Scientist: The target is a DUF721 domain-containing protein from Planctomycetaceae: MDDLSAGRPLRVSSVMRQLVRTRGIAEESAQAHLDQMWKKTAGERVAKVSWVRKLREGVLEIAVRNGGILEELTCYLKHDLLTELQQNYPDQKISSLKFVRVNQG

The starting nanobody, numbered sequentially along its chain, is: EVQLVESGGGLVQAGGSLRLSCAASGRTDSIKTMGWFRQAPGKERTFVARIEWKSGIAYYADSVKGRFTISRDNAKNTVYLQMNSLKPEDTAIYYCAANVKKPDGSLELYWGQGTQVTVSS

Folding the sequences together gives this model.
């Protein structure tokens, strides 16, 4: 930030990281990151009717508002999804998936 | 992408047997899991069985355990469902499904057209 007025290339990445860490934005960014992780892994069709509720003690809990998609997730897709999440996001230390039905219709 | 073609459905007496087949074509090297769902009249589509493509490990719905056997032939990109001791409640359209990893890294479930199985008492 400070170097923009001097006409030199600015190393903004370090300042932006500090600002994100020192504000409550990091907490909302962590939730947004989990939602993006889920959408990228599960795809648009599933993500339209599902979202991350929480990640606690390695359990990634997903809310699902569609009974057919819940059946697919619980009985068919779960193991493949967990494998992909663990391979692509090892830093999240996910050990299991939990799907919960929510009543929105 | 991936196309799935089922065959082997038909009419059978209770206690009888049928063998369903599902051949996959297209980008089959990305298949993670293949299996079967079924949809009875007026009901939601429900899980029947799946087989992990690489490991060959099979999983079954409780309602079909001991009666149905899923198997695969990797060389033919084909999954089979051997259905024994059929009951009238097994009457449904049976859909082949394949869970495929897309180039963007997401998983997508592909479906066949379905094959009718009717079990008369």
């Amino acid at each position: 930030m400070d170097d923009l007025s001097a006409g030199r290339p600015l190393r903004v990445s370090s300042v932006m990281r500090q600002l994100v860490r020192t504000r409550g934005i990091a907490e909302e960014s962590a939730q947004a990151h989990l939602d993006q992780m889920w959408k990228k892994t599960a795809g648009e069709r599933v993500a339209k009717v599902s979202w991350v509720r929480k990640l606690r003690e390695g359990v990634l809990e997903i809310a699902v508002r569609n009974g057919g998609i819940l059946e697919e997730l619980t009985c068919y897709l779960k193991h493949d999804l967990l494998t992909e999440l663990q391979q692509n996001y090892p830093d999240q230390k996910i050990s299991s998936l939990k799907f919960v039905r929510v009543n929105q219709g | 992408e991936v196309q799935l073609v089922e065959s082997g459905g038909g009419l059978v007496q209770a206690g009888g047997s049928l063998r369903l087949s599902c051949a996959a074509s297209g980008r089959t090297d990305s298949i993670k899991t293949m299996g079967w769902f079924r949809q009875a009249p007026g009901k939601e589509r429900t899980f029947v069985a799946r087989i992990e493509w690489k490991s060959g490990i099979a999983y079954y719905a409780d309602s079909v355990k001991g009666r149905f056997t899923i198997s695969r032939d990797n060389a033919k990109n084909t999954v089979y469902l051997q259905m024994n001791s059929l009951k009238p409640e097994d009457t449904a359209i049976y859909y082949c499904a394949a869970n495929v990893k897309k180039p963007d890294g997401s998983l997508e479930l592909y479906w066949g057209q379905g094959t009718q199985v009717t079990v008369s008492s």

All structures and binding outcomes here come from computer prediction, not measurement.

If T33→P/S106→H were adopted, would the pair be worth keeping?

Colleague: No, predicted binding declines. In CDR1, T33 packs on the target's Y76 and hydrogen-bonds to its D80; proline has no hydroxyl and hardly reaches either. In CDR3, histidine settles against target A42 and G43, where serine only skims the surface. Either mutation could be responsible.

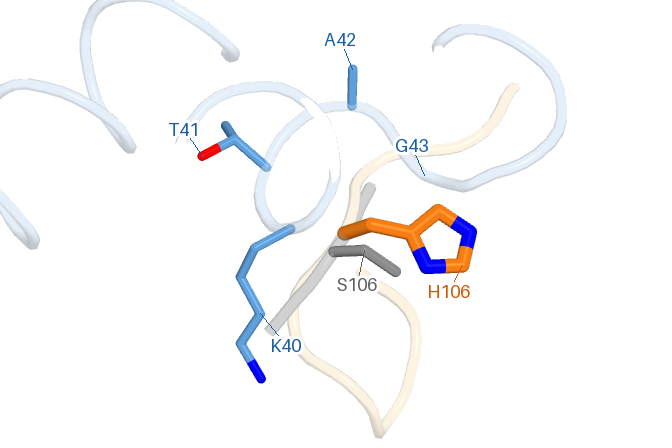
S106→H near target K40, T41, A42 and G43, with the old side chain gray, the new one orange and target residues blue. In every panel, a dashed line is a polar contact in that particular model; some don't hold up in repeat predictions, and the text doesn't count them.

Scientist: Should I prioritize Y59→N/L107→F?

Colleague: Yes, predicted binding rises, and this mutant becomes the baseline. Phenylalanine keeps the leucine's backbone hydrogen bond to target T41 and its packing on D80, L81 and E84, and also packs on T41. Binder K32 loses its salt bridge to E84. Position 59 in CDR2 makes no steady contact either way, so the ring is the likelier cause, though the pairing leaves that unproven.

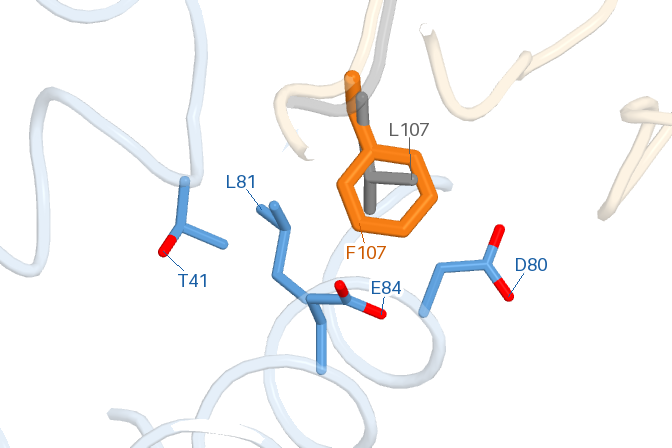
L107→F beside target T41, D80, L81 and E84.

Scientist: Would you expect S106→W to help the binder engage?

Colleague: No, it should hinder engagement severely, and no reliable binding arrangement emerges. Serine just grazes target K40, T41 and G43, so a bulky indole may have too little room.

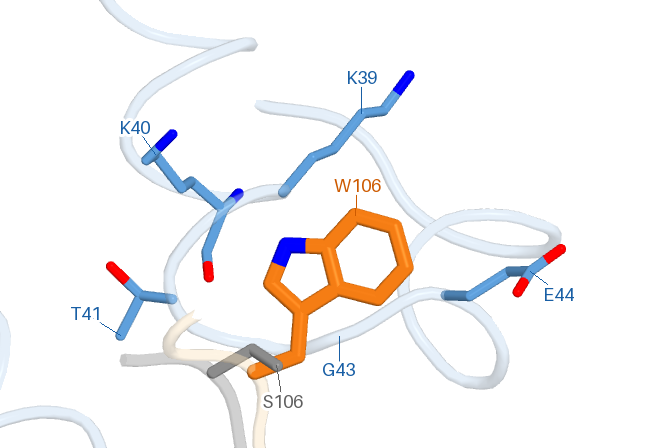
S106→W with target K39, K40, T41, G43 and E44.

Scientist: Would N99→V be worth keeping?

Colleague: No, predicted binding declines sharply. This CDR3 asparagine rests on target L77 and hydrogen-bonds to D80. Valine touches both, but its side chain cannot make that bond. The binder shifts, and although its R50 gains a salt bridge to D80, its T33 and G35 lose contacts with target Y76.

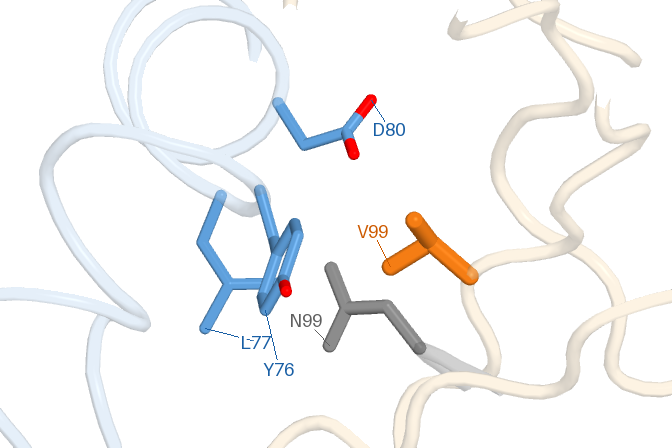
N99→V beside target Y76, L77 and D80.

Scientist: Does F107→W deserve priority?

Colleague: No, predicted binding falls steeply. Tryptophan gains a hydrogen bond to target E84 but loses the backbone bond to T41 and the packing on T41 and L81. The larger ring probably cannot sit where phenylalanine does.

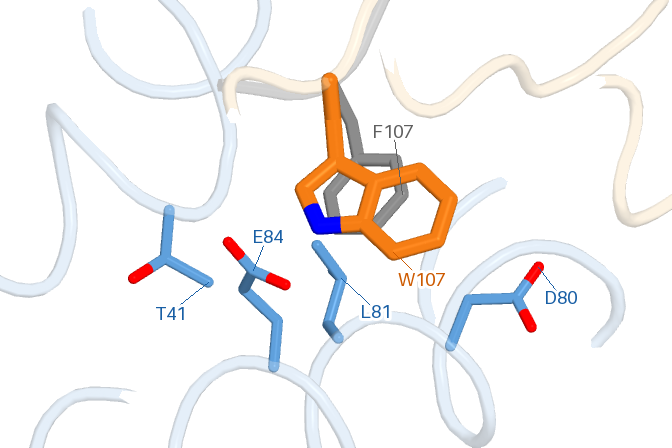
F107→W among target T41, D80, L81 and E84.

Scientist: Would you expect G35→A to help?

Colleague: Yes, it should, and it joins the baseline. This CDR1 glycine meets target Y76 through a backbone hydrogen bond, whereas alanine packs against it. Binder T33 gains hydrogen bonds to Y76 while binder A97 loses its hold on it. The methyl may fill a small gap and reseat the tyrosine.

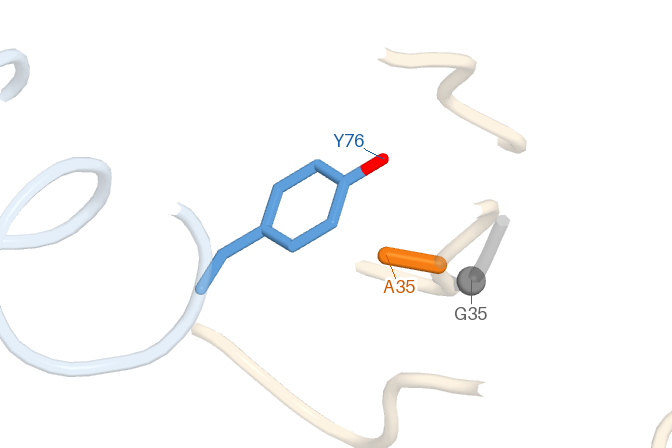
G35→A next to target Y76.

Scientist: If I adopted A97→L/K101→Y, should I keep it?

Colleague: No, predicted binding declines drastically, with no dependable placement on the target. Both sit in CDR3. A97 lies just beside target Y76, where leucine could crowd it, and tyrosine lacks the charge behind K101's salt bridge to target E84. Their effects cannot be separated.

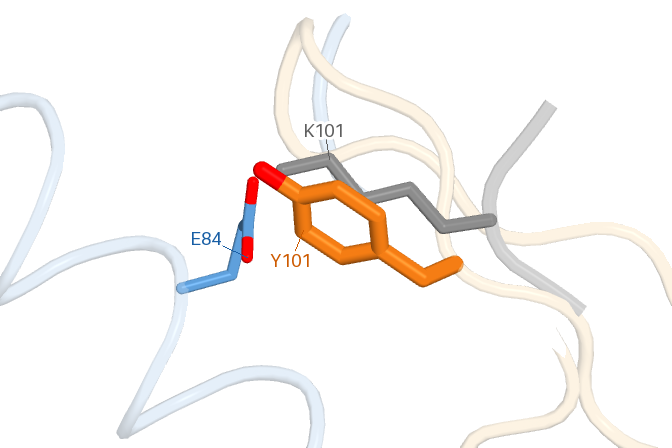
K101→Y near target E84, with the mutant superimposed on the earlier design's pose.

Scientist: Should I prioritize A35→V?

Colleague: No, predicted binding falls a long way, and the complex becomes uncertain. Alanine already presses on target Y76. Taking glycine, alanine and valine together, there seems to be room for one methyl but not a branched side chain.

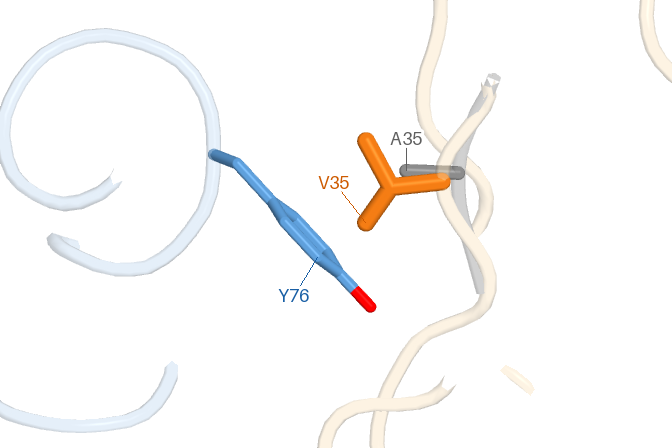
A35→V near target Y76, with the mutant superimposed on the earlier design's pose.

Scientist: Is R50→Y likely to help engagement?

Colleague: No, predicted engagement seems unaffected, so arginine stays. From CDR2, it packs on target Y76, hydrogen-bonds to that residue's backbone and forms a salt bridge with D80. Tyrosine retains only the packing, which suggests those polar links are dispensable or offset by the ring.

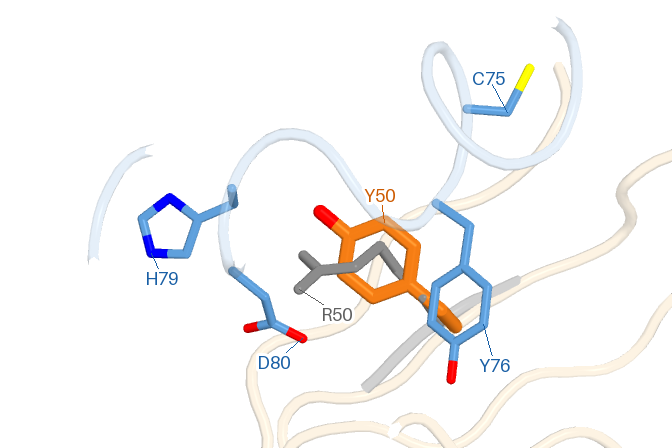
R50→Y with target C75, Y76, H79 and D80.

Scientist: Would E52→N be worth adopting?

Colleague: No, predicted binding declines heavily, and the binder finds no convincing position. This CDR2 glutamate merely brushes target H79, so the contacts don't explain the loss.

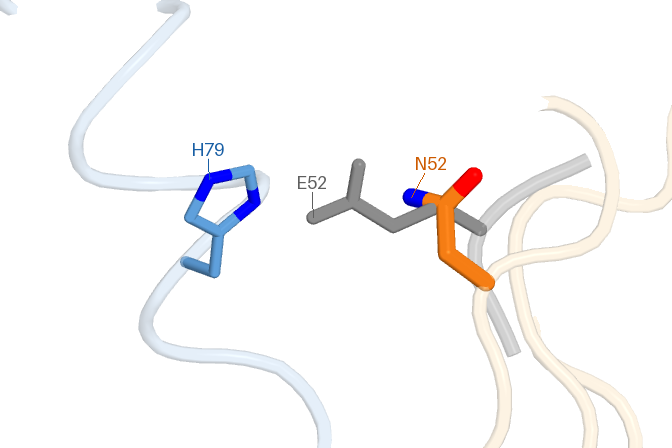
E52→N near target H79.

Scientist: Should I prioritize T33→P on its own?

Colleague: No, predicted binding falls sharply. Proline keeps a backbone hydrogen bond to target Y76 and packs on Y76 and D80, but threonine's side-chain bonds to both disappear. Binder N99 also loses its bond to D80. The hydroxyl appears to support a wider polar network.

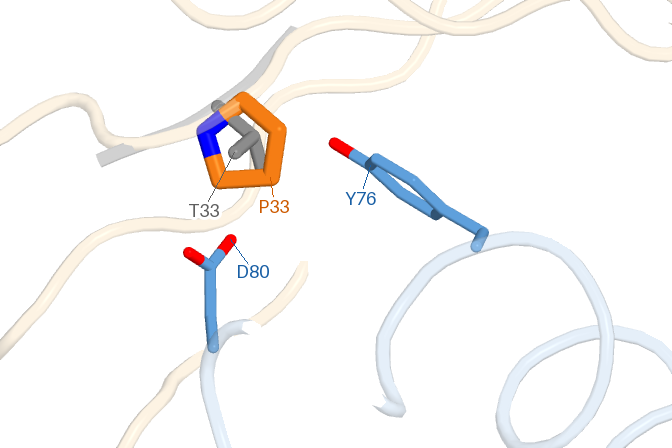
T33→P beside target Y76 and D80.

Scientist: Would you expect F107→V to help?

Colleague: No, it should hinder engagement greatly, leaving no trustworthy model of the complex. Valine is probably too short to span target D80, L81 and E84 as phenylalanine does, so hydrophobicity alone seems insufficient.

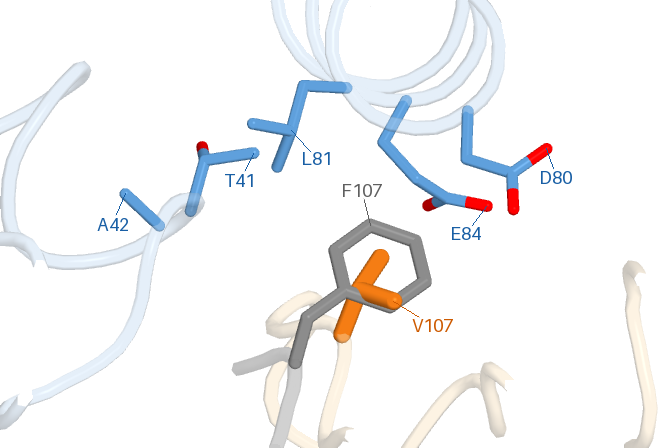
F107→V with target T41, A42, D80, L81 and E84.

Scientist: Is T33→S one to keep?

Colleague: Yes, predicted binding improves, giving a new baseline. Serine preserves the hydrogen bonds to target Y76 and D80, shedding only the packing on D80. Binder R50 trades its bond to the Y76 backbone for packing on target H79, and binder L109 reaches target R45. Dropping the methyl while retaining the hydroxyl may let the surfaces settle together.

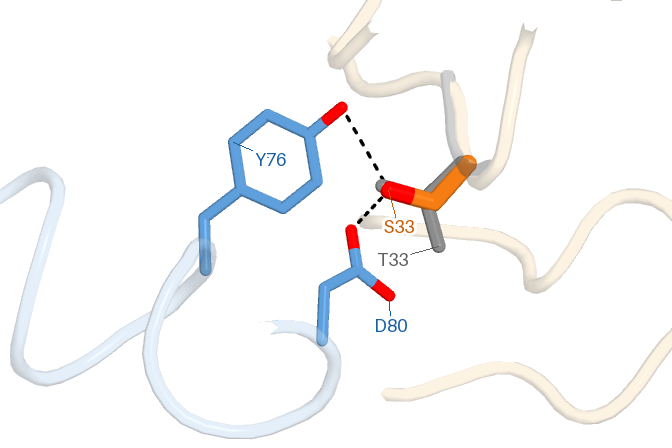
T33→S beside target Y76 and D80.

Scientist: On this baseline, should I prioritize F107→W?

Colleague: No, predicted binding again falls steeply. Tryptophan packs on target D80, L81 and E84 this time, yet still loses both the packing and the backbone bond at T41. That shared loss points to T41 as an anchor.

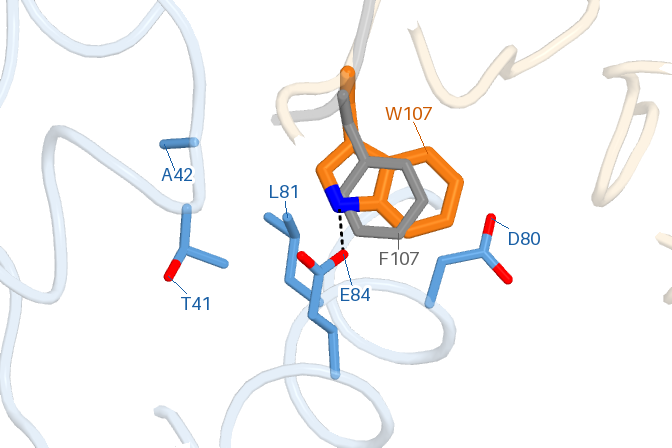
F107→W among target T41, A42, D80, L81 and E84.

Scientist: Might N99→L help the binder engage?

Colleague: No, it should hinder engagement. Leucine keeps the backbone bond to target Y76 and lies against L77 and D80, but gives up the hydrogen bond to D80. Binder L109 also slips off target R45 and L77. As with valine, a nonpolar group seems a poor partner for the carboxylate.

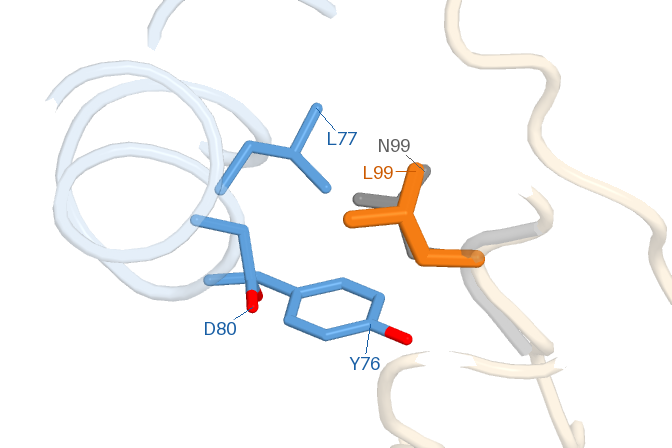
N99→L beside target Y76, L77 and D80.

Scientist: Would adopting G105→E pay off?

Colleague: Not especially; predicted binding barely changes, and glycine stays. It sits in CDR3, on the fringe of target T41 and E84. Glutamate puts a like charge near E84, apparently at little cost, perhaps because water screens it.

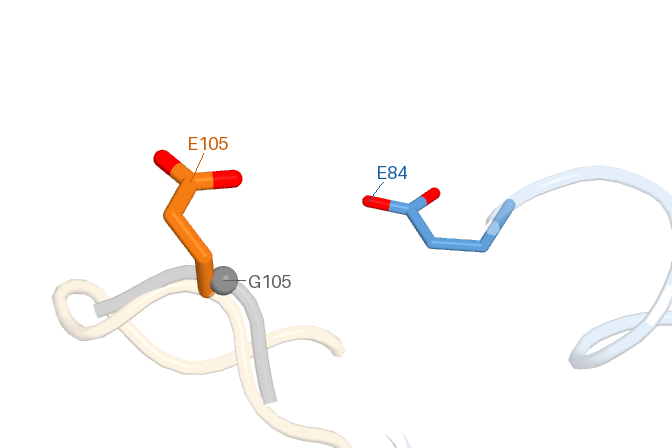
G105→E near target E84.

Scientist: Is there reason to prioritize A58→T?

Colleague: None in particular; predicted binding is essentially unchanged, so alanine remains. Neither side chain at this CDR2 position makes lasting contact with the target.

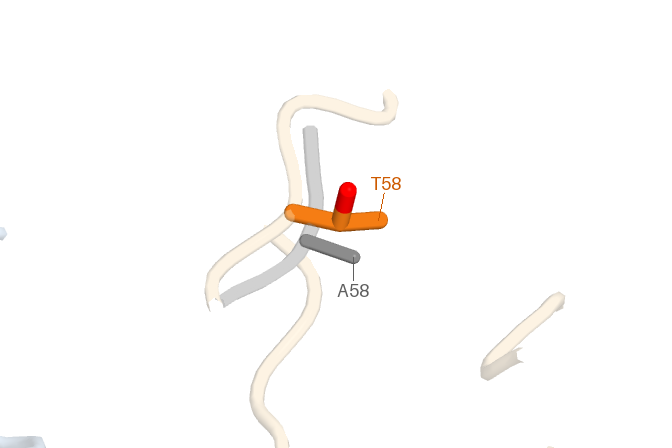
A58→T, with no target residue close enough to draw.

Scientist: Would you expect M34→V to help?

Colleague: No, predicted engagement looks much the same, and methionine stays. Although it lies between binder S33 and A35, either residue makes only marginal contact with target Y76.

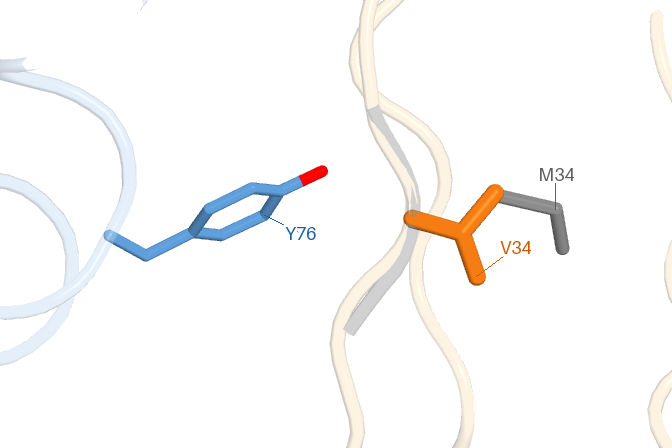
M34→V near target Y76.

Scientist: If S106→N were adopted, would it be worth keeping?

Colleague: No, predicted binding declines. Asparagine packs on target G43, where serine only comes close, but the neighboring binder F107 loses its backbone bond and packing at T41. Extra bulk here may nudge the loop off that anchor.

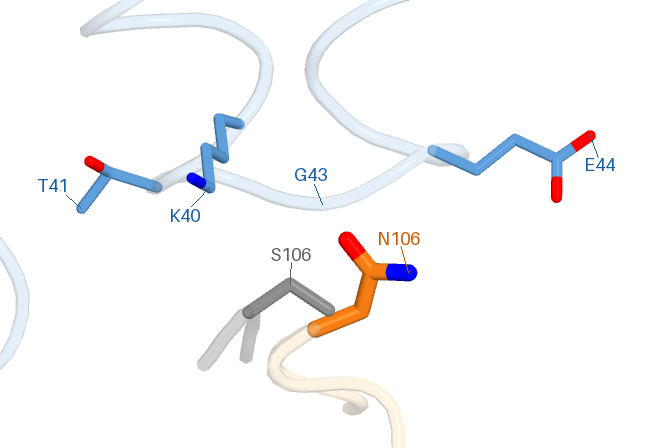
S106→N with target K40, T41, G43 and E44.

Scientist: Which design comes out best overall?

Colleague: The one carrying T33→S/G35→A/Y59→N/L107→F. It is predicted to bind far better than the starting nanobody, with a confidently modelled interface. Its sequence is: EVQLVESGGGLVQAGGSLRLSCAASGRTDSIKSMAWFRQAPGKERTFVARIEWKSGIANYADSVKGRFTISRDNAKNTVYLQMNSLKPEDTAIYYCAANVKKPDGSFELYWGQGTQVTVSS

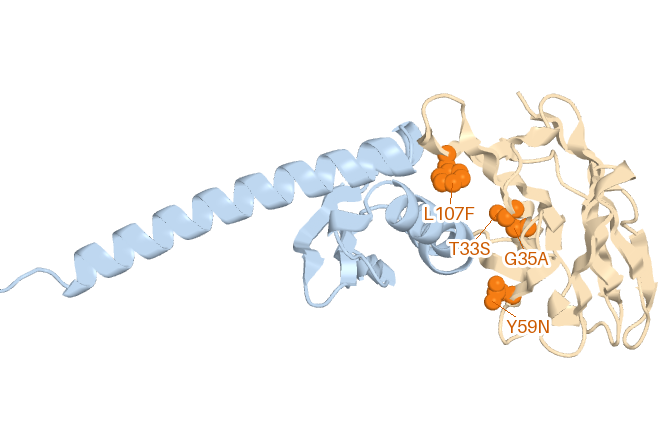
The whole final complex, with the target pale blue, the binder pale orange and side chains that differ from the start as orange spheres.

Scientist: So what does this target want from a binder?

Colleague: The predictions favor a close fit around its helical residues Y76 and D80. On the binder, that means a small hydroxyl at 33, best as serine, a single methyl at 35, and asparagine at 99 to hydrogen-bond with D80. Binder F37, F47, L109 and W111 supply surrounding packing across target E72, C75, Y76 and L77, though none is tested by mutation.

They also favor phenylalanine at binder 107, lying across target T41, D80, L81 and E84 with its backbone bonded to T41, and a small serine beside it at 106. Binder K101 pairs with target E84, though its contribution is not isolated, and binder E52 is best retained for reasons the contacts leave unclear. Binder positions 34, 50, 58 and 105 tolerate the substitutions tried without predicted gain.

The changes to avoid are proline at 33, valine at 35, nonpolar replacements at 99, larger residues at 106, and either tryptophan or valine at 107.